The target was a DUF5376 family protein from Eikenella, possibly a single domain of it: MKLIYAYWFNPGYNQHEPICLSYEANERNLPSEPDHTTDFEEERILAALLGNSDSLYSAPFAKDKLNNPSVKRQLISTEGWDAEIVGDEVQMRFAFASEDPEDEDYQPILFLPRKEVAYAMEKWLAFLQRDIDPNYSEIIDTKEAYR

The starting binder was a nanobody, numbered here sequentially along its chain: QVQLVESGGGLVQAGGSLRLSCAASGRTDSIFAVGWFRQAQGKEREFVATIFWRSRRTYYTNSVKGRFTISRDDATNTVYLQMNSLKPEDTAIYYCAAVLPENARNLKKPENWDYWGQGTQVTVSS

Structure prediction before any mutation:
């Protein structure tokens, strides 16, 4: 999976803030938050998980659990996205989707490789801890987790 | 150790408006989300709306989109549900609920919410 870590100017707060985008969303000028009814691409879902994580609590917590091999099952949800470590996977779903296949708002579980999520989360936490620099960005290739 | 107290229920004519309040107290810094559920006579408790505590992003069930607005006053830790264009089908007991990060999954399910208020009755007459 390919991600971009950057800064964007938030006019609501009149300041630059960290942003996580999938590479494709950045190239197409798409929103960082995927449409929960149409956008099920792994890269966009991972970008949403990271982008809704903070440096004080959720990113450090998720990083520590992802990197602990004795942790076989752990909730690491962010606002709007259910996320759970289950063995070697991170299982994700929109927080308001139904689990019942017979419901109209049913969505299947999306599966992300745990090693790739762990790599991306570690790099994201390190990025969040930088001093803000509007001209700085990083391209993250999560396939590096296997090297 | 979160307490929730609802208020603002009552009787209103169809097409009218009502504002519900949910005052949150205790360990409010630990809250992941606050939501509203409702239970009509003889039915199961159903999800209405949520506000996330940090981002203040909102989500609504389809039947209330465009009519209901959930919001938060940070100074008082009070969550509001502004209900406009009320219909007889909106008649229910409305419950405020809060969820902590460790239980945050499947937020449409009442059983996944940690703290509940006592409920406030909303009755919409035709």
């Amino acid at each position: 999976m390919k991600l971009i870590y950057a800064y964007w100017f938030n006019p609501g707060y009149n300041q630059h803030e960290p942003i996580c985008l999938s590479y494709e969303a950045n190239e197409r000028n798409l929103p960082s938050e995927p449409d929960h009814t149409t956008d099920f691409e792994e890269e966009r879902i991972l970008a949403a998980l990271l982008g809704n994580s903070d440096s004080l609590y959720s990113a450090p917590f998720a990083k520590d659990k992802l990197n602990n091999p004795s942790v076989k099952r752990q909730l690491i949800s962010t606002e709007g996205w259910d996320a759970e470590i289950v063995g070697d996977e991170v299982q994700m779903r929109f927080a308001f989707a139904s689990e019942d296949p017979e419901d109209e708002d049913y969505q299947p579980i999306l599966f992300l490789p745990r090693k790739e999520v762990a790599y991306a989360m570690e790099k994201w936490l390190a990025f969040l801890q930088r001093d803000i620099d509007p001209n700085y960005s990083e391209i993250i290739d999560t396939k590096e987790a296997y090297r | 150790q979160v307490q929730l107290v609802e208020s603002g229920g009552g009787l209103v004519q169809a097409g009218g408006s009502l504002r519900l309040s949910c005052a949150a107290s205790g360990r409010t810094d630990s809250i992941f989300a606050v939501g509203w559920f409702r239970q009509a006579q003889g039915k199961e408790r159903e999800f209405v709306a949520t506000i996330f505590w940090r981002s203040r992003r909102t989500y609504y069930t389809n039947s209330v989109k465009g009519r209901f607005t959930i919001s938060r006053d940070d100074a008082t830790n009070t969550v509001y549900l502004q209900m406009n264009s009320l219909k007889p089908e909106d008649t229910a007991i409305y419950y405020c609920a809060a969820v902590l990060p460790e239980n945050a999954r499947n937020l449409k399910k009442p059983e996944n919410w940690d703290y509940w208020g006592q409920g406030t009755q909303v009755t919409v007459s035709s």

All structures and binding effects below were computed rather than measured, and would need testing by experiment.

## Trial 1: CDR2 and CDR3

S55T in CDR2 and R105K in CDR3 together outperformed the starting design in silico. T55 kept serine's hydrogen bonds to target E79 and added packing against it, plausibly through the extra methyl group. K105, like arginine, lay against target L75 and paired with E84, although it also approached the like-charged R73. Neither change could be credited alone, and this variant became the template.

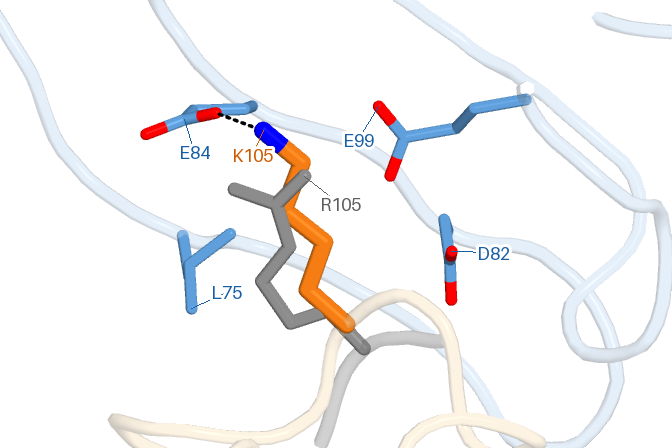
R105K near target L75, D82, E84 and E99, with the old side chain gray, the new one orange and target residues blue. Throughout, dashed lines are the polar contacts of just the one model drawn; the text goes by what most predictions agree on, which may be fewer bonds.

## Trial 2: Y59 and A104

Combining Y59F in CDR2 with A104T in CDR3 was predicted to destabilize the complex greatly. F59 preserved the packing on target F94 and F96, but T104 lost alanine's backbone hydrogen bond to target S77. The branched side chain may have fitted poorly, though the missing tyrosine hydroxyl could also have mattered. The template was kept.

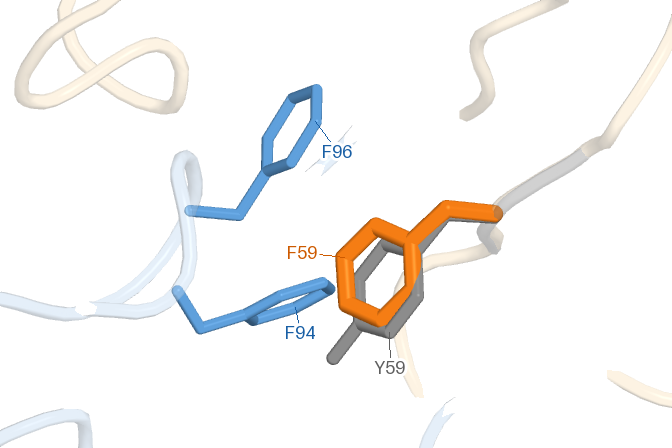
Y59F beside target F94 and F96, with the old binder overlaid on the new pose.

## Trial 3: A104

A104N underperformed the template in silico and was dropped. Asparagine only grazed target S77, W81, D82 and A95, and the backbone bond to S77 disappeared. The pose shifted, with binder K105 leaving target L75 and E84 for D82 and E99. This suggested that close backbone approach left little room at position 104.

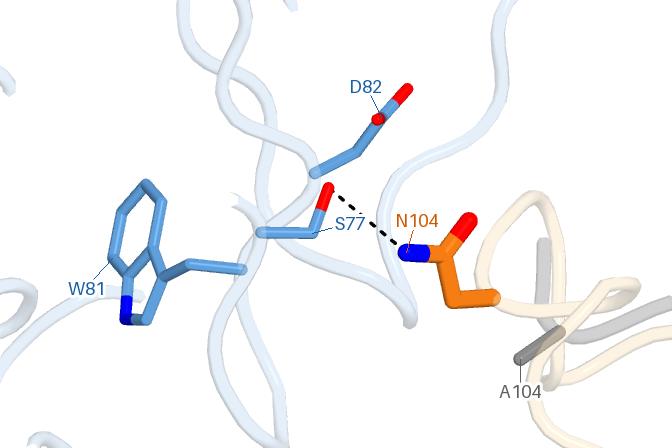
A104N near target S77, W81 and D82, with the old binder overlaid on the new pose.

## Trial 4: R54 and T55

With R54V and T55I in CDR2, the nanobody was predicted to bind much more weakly. Both backbone bonds to target E79 survived, and I55 packed on target N52 and E79. However, valine lost arginine's bond to the N52 backbone, and isoleucine lost threonine's side-chain bond to E79. Hydrocarbon seemed a poor substitute on this polar surface, and neither change was retained.

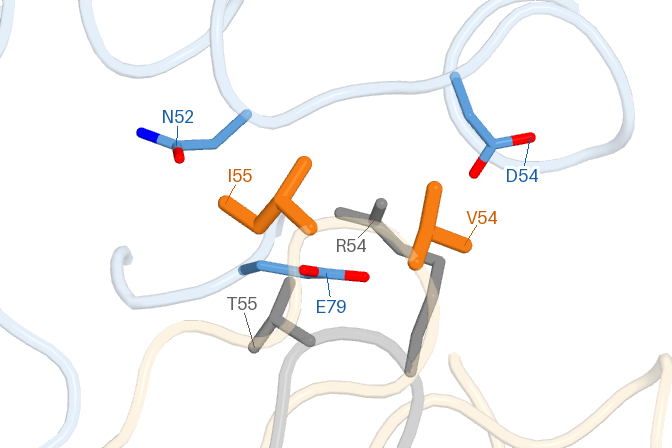
R54V and T55I beside target N52, D54 and E79.

## Trial 5: K109

The CDR3 charge reversal K109E performed about as well as the template in silico. The salt bridge to target E99 vanished, leaving E109 without a lasting partner, while binder N62 gained a hydrogen bond to target E104. Either the bridge contributed little or the new bond offset it. Lysine stayed.

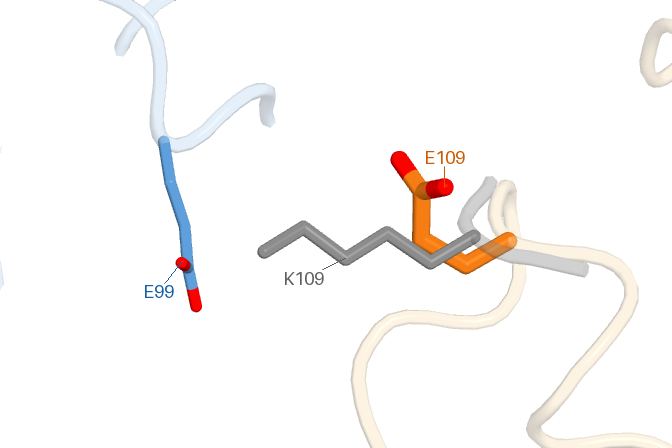
K109E near target E99.

## Trial 6: T55 and K108

Predicted binding became far weaker when T55S in CDR2 accompanied K108F in CDR3. Serine kept the hydrogen bonds to target E79 but lost the packing. F108 rested on target F96 and A97, giving up lysine's salt bridge to target D105. Binder R54 and N106 also lost contacts. The cost could not be assigned to either change, and both were discarded.

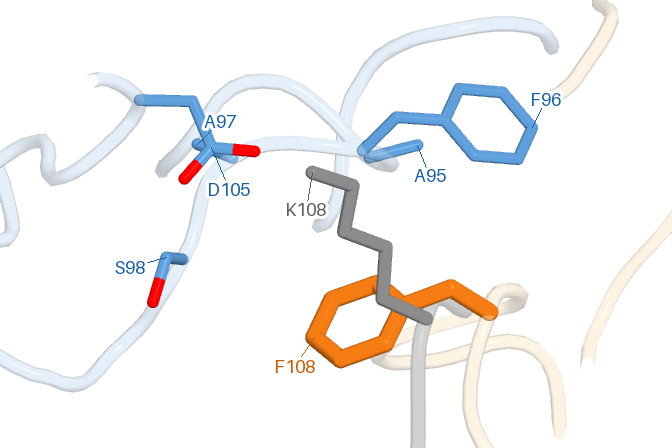
K108F near target A95, F96, A97, S98 and D105.

## Trial 7: F32 and K108

Pairing F32L in CDR1 with K108F was predicted to stabilize the complex. L32 covered target T78 and E79 as phenylalanine had, and F108 packed on target F96. Binder S30 and P101 gained packing on target Y57, although binder R57 lost its salt bridge to E33. The smaller leucine may have let the loops settle differently. Evidently K108F depended on its context, and this pair entered the template.

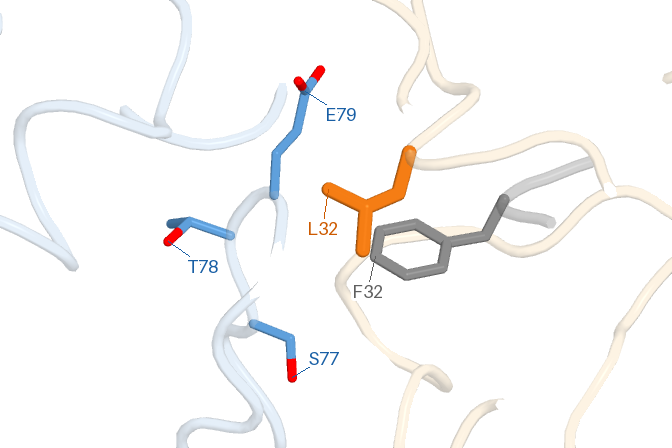
F32L against target S77, T78 and E79.

## Trial 8: F108

F108L was predicted to bind more weakly than the new template. Leucine still touched target F96, but binder S30 lost its packing on target Y57, and P101 lost contacts with target S58 and S77. A broad aromatic face may have seated CDR3 better than an aliphatic chain, so F108 remained.

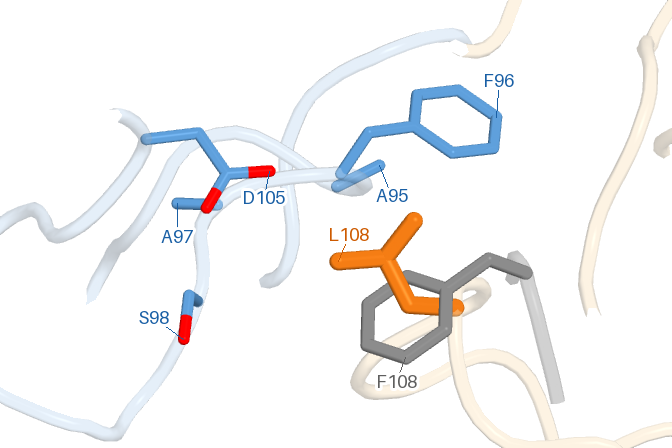
F108L near target A95, F96, A97, S98 and D105.

## Trial 9: D29 and R54

The variant with D29N in CDR1 and R54Q in CDR2 underperformed in silico. Residue 29 only brushed target Y57 in either form. Q54 packed on target D54 and E79 but lacked arginine's hydrogen bonds to the backbone of G51 and S53. That was the likelier cause, since arginine reaches farther and offers more donors. The template stood.

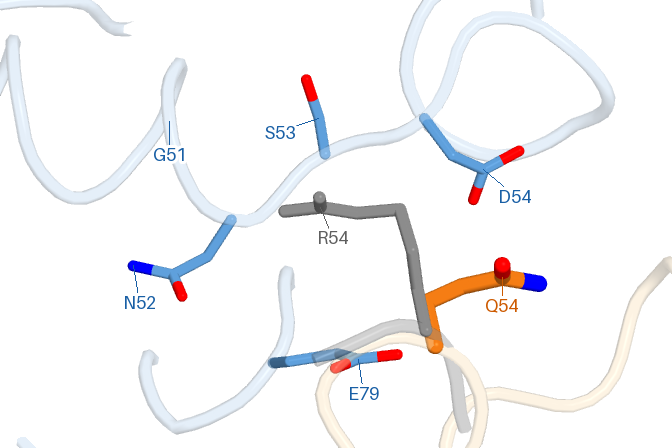
R54Q beside target G51, N52, S53, D54 and E79.

## Trial 10: R56 and E102

R56T in CDR2 plus E102D in CDR3 was predicted to destabilize the complex severely, and was set aside. R56 had scarcely reached target Y13, whereas E102 had hydrogen-bonded to target Y57 and packed on Y57 and F61. Aspartate, one methylene shorter, lost these contacts, and CDR1 packing diminished too. Reach therefore appeared important at 102, though the change was not isolated.

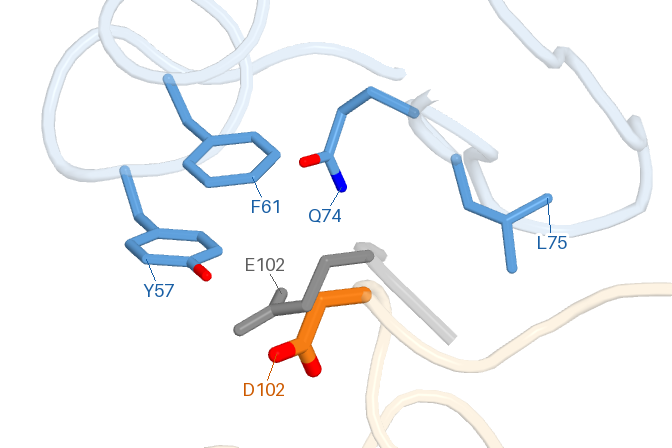
E102D near target Y57, F61, Q74 and L75.

## Trial 11: L32 and A104

Introducing L32F and A104F produced a design that underperformed by a wide margin in silico. F32 held target E79 but not T78, and F104 made no lasting contact, forfeiting the bond to target S77. The pose shifted, and binder R54 lost its backbone bond to E79. New CDR2 salt bridges apparently could not compensate for the added bulk, and the template was unchanged.

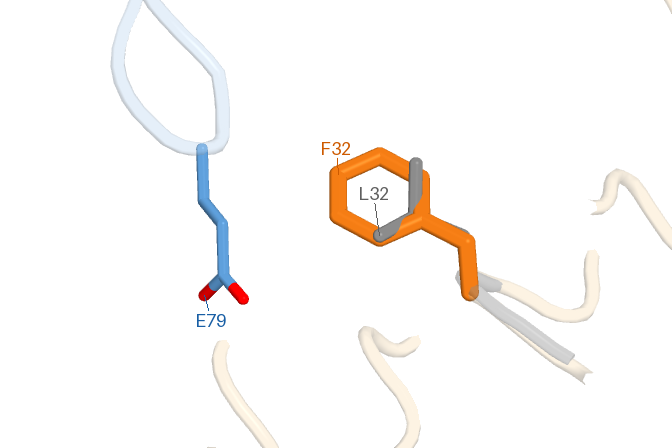
L32F beside target E79, with the old binder overlaid on the new pose.

## Trial 12: L107

L107Q in CDR3 was predicted to tighten binding and was carried forward. Leucine had packed on target A95 and F96 and made a main-chain hydrogen bond with A95. Glutamine retained only the F96 packing, so the contacts did not explain the gain.

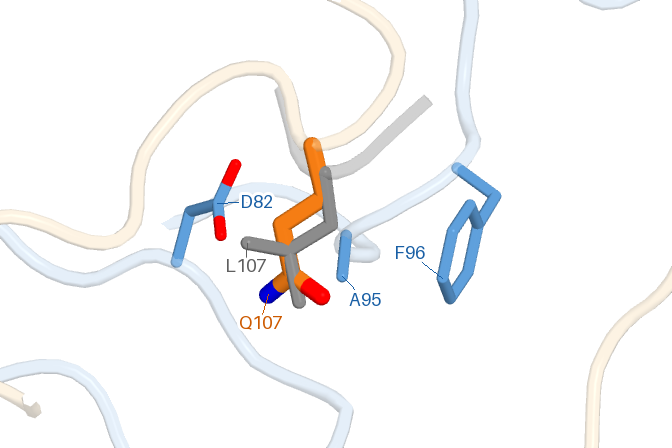
L107Q near target D82, A95 and F96.

## Trial 13: T50 and F108

T50D in CDR2 with F108W in CDR3 outperformed the template in silico, and both changes were adopted. D50 touched target F96 much as threonine had. W108 extended the packing from F96 onto target A97 and S98, while binder Q107 gained packing and a main-chain bond with A95. The larger indole ring offered a plausible explanation, but aspartate's share was unresolved.

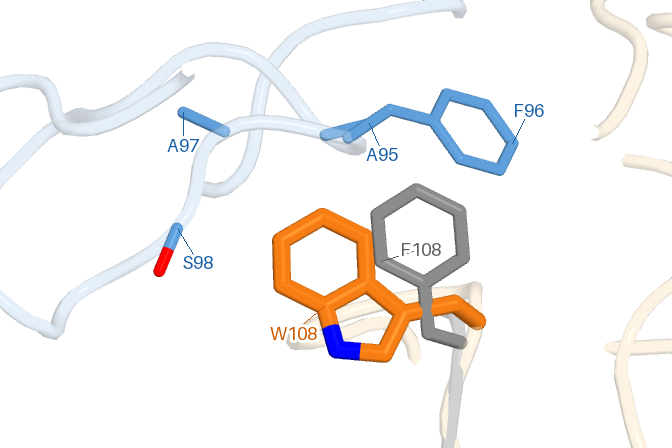
F108W against target A95, F96, A97 and S98.

## Trial 14: P101

The single CDR3 change P101N was predicted to weaken binding greatly. Asparagine kept the main-chain bond with target S77 and added another to its backbone, but lost packing on S58. Binder R54 traded its bonds to target G51 and S53 for one to N52, and binder R57 lost its E33 salt bridge. Proline, whose rigid ring probably shaped the loop, was kept.

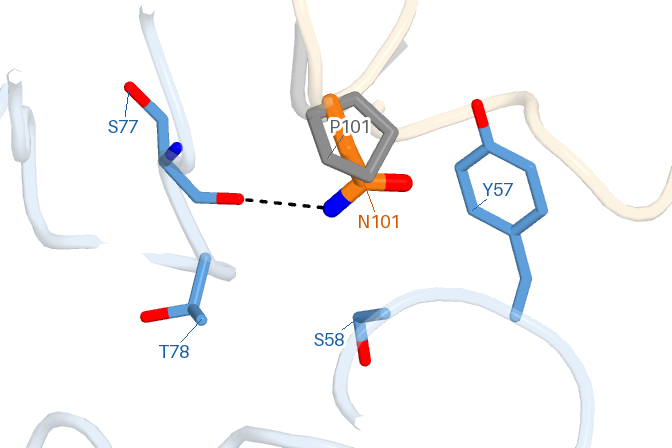
P101N beside target Y57, S58, S77 and T78.

## Trial 15: D29 and E102

Together, D29Y and E102K underperformed heavily in silico and were not retained. The variant could not be placed reliably on the target, so its contacts were unknown. D29 had been peripheral while E102 had engaged target Y57 and F61, making the charge reversal a reasonable but unproven suspect.

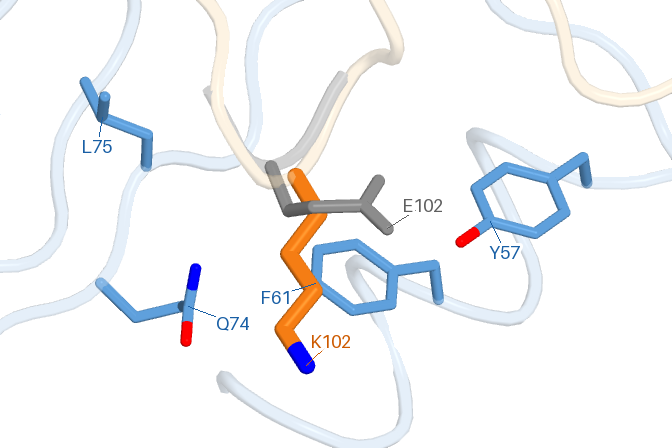
E102K near target Y57, F61, Q74 and L75, with the variant overlaid on the earlier design's pose.

## Trial 16: L32 and A104

A large predicted destabilization of the complex followed L32F with A104T. This time T104 kept the backbone bond to target S77, but F32 lacked leucine's packing on that residue. Binder S30 left target Y57, and R54 lost its bonds to target G51 and S53. Extra bulk at either site may have disturbed the neighboring loops, and both changes were dropped.

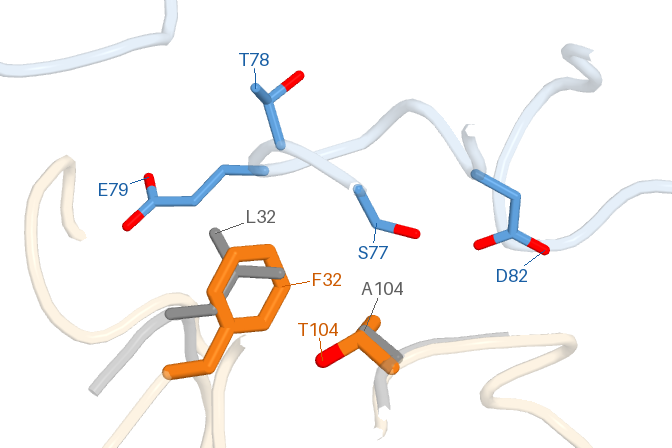
L32F and A104T near target S77, T78, E79 and D82.

## Trial 17: Q107 and W108

Restoring the original residues through Q107L and W108K was predicted to weaken binding. L107 matched glutamine's contacts with target A95 and F96. K108 touched F96 and regained the salt bridge to target D105, but lost tryptophan's coverage of A97 and S98. The bridge apparently could not offset the two reversions, so the template stayed.

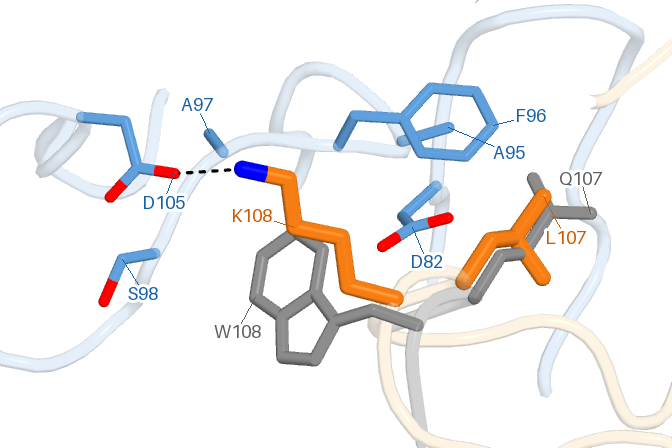
Q107L and W108K near target D82, A95, F96, A97, S98 and D105.

## Trial 18: P101 and E102

P101L with E102G was predicted to bind far more weakly and was not adopted. L101 packed on target Y57, S58 and F61 but lost the main-chain bond with S77. G102 exchanged glutamate's Y57 and F61 contacts for a backbone bond to target Q74, and binder S30 and L32 lost packing. Replacing proline and introducing glycine probably loosened the loop.

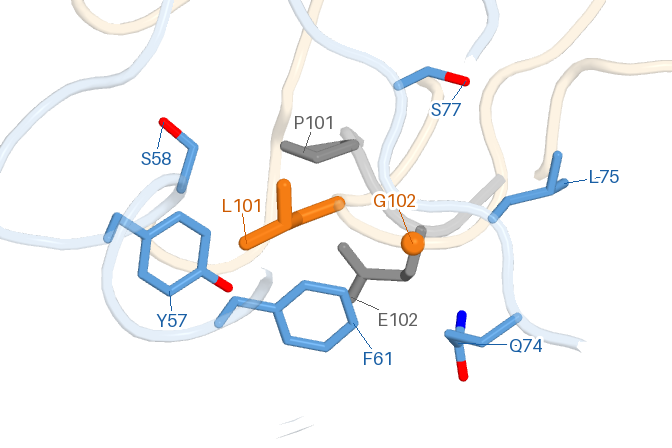
P101L and E102G near target Y57, S58, F61, Q74, L75 and S77.

## What the predictions favored

The best design came from trial 13 and carried F32L, T50D, S55T, R105K, L107Q and K108W. It had a confidently modelled interface and far outperformed the starting nanobody in silico.

Its sequence was: QVQLVESGGGLVQAGGSLRLSCAASGRTDSILAVGWFRQAQGKEREFVADIFWRTRRTYYTNSVKGRFTISRDDATNTVYLQMNSLKPEDTAIYYCAAVLPENAKNQWKPENWDYWGQGTQVTVSS

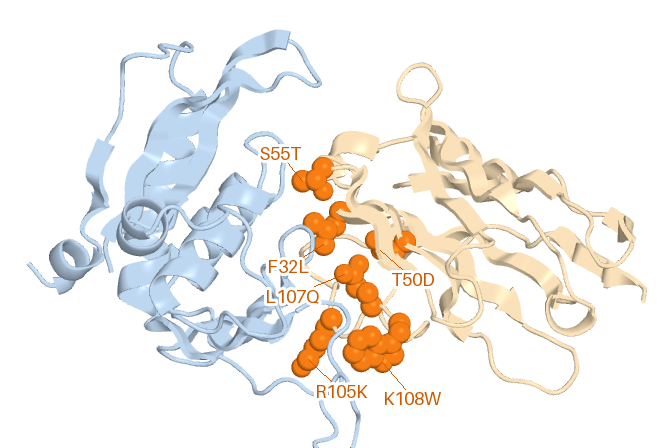
The final complex, with the target pale blue, the binder pale orange and side chains differing from the start shown as orange spheres.

The predictions favored enclosing target F96 with binder F47, D50, F52, Y59, Q107 and a large aromatic at 108. Around target E79, they favored leucine at binder position 32, long, donor-rich arginine at 54 and threonine at 55. The surface around target Y57, F61 and S77 suited rigid P101, far-reaching E102 and small A104 in CDR3. Binder R57 and K105 supplied salt bridges to target E33 and E84, whereas that of K109 appeared dispensable.

The changes to avoid, by these predictions, were bulk at binder positions 32 and 104, hydrophobic replacements at 54 and 55, loss of proline at 101, and shortening or charge reversal at 102. Several of these lessons rested on paired changes and were correspondingly less certain.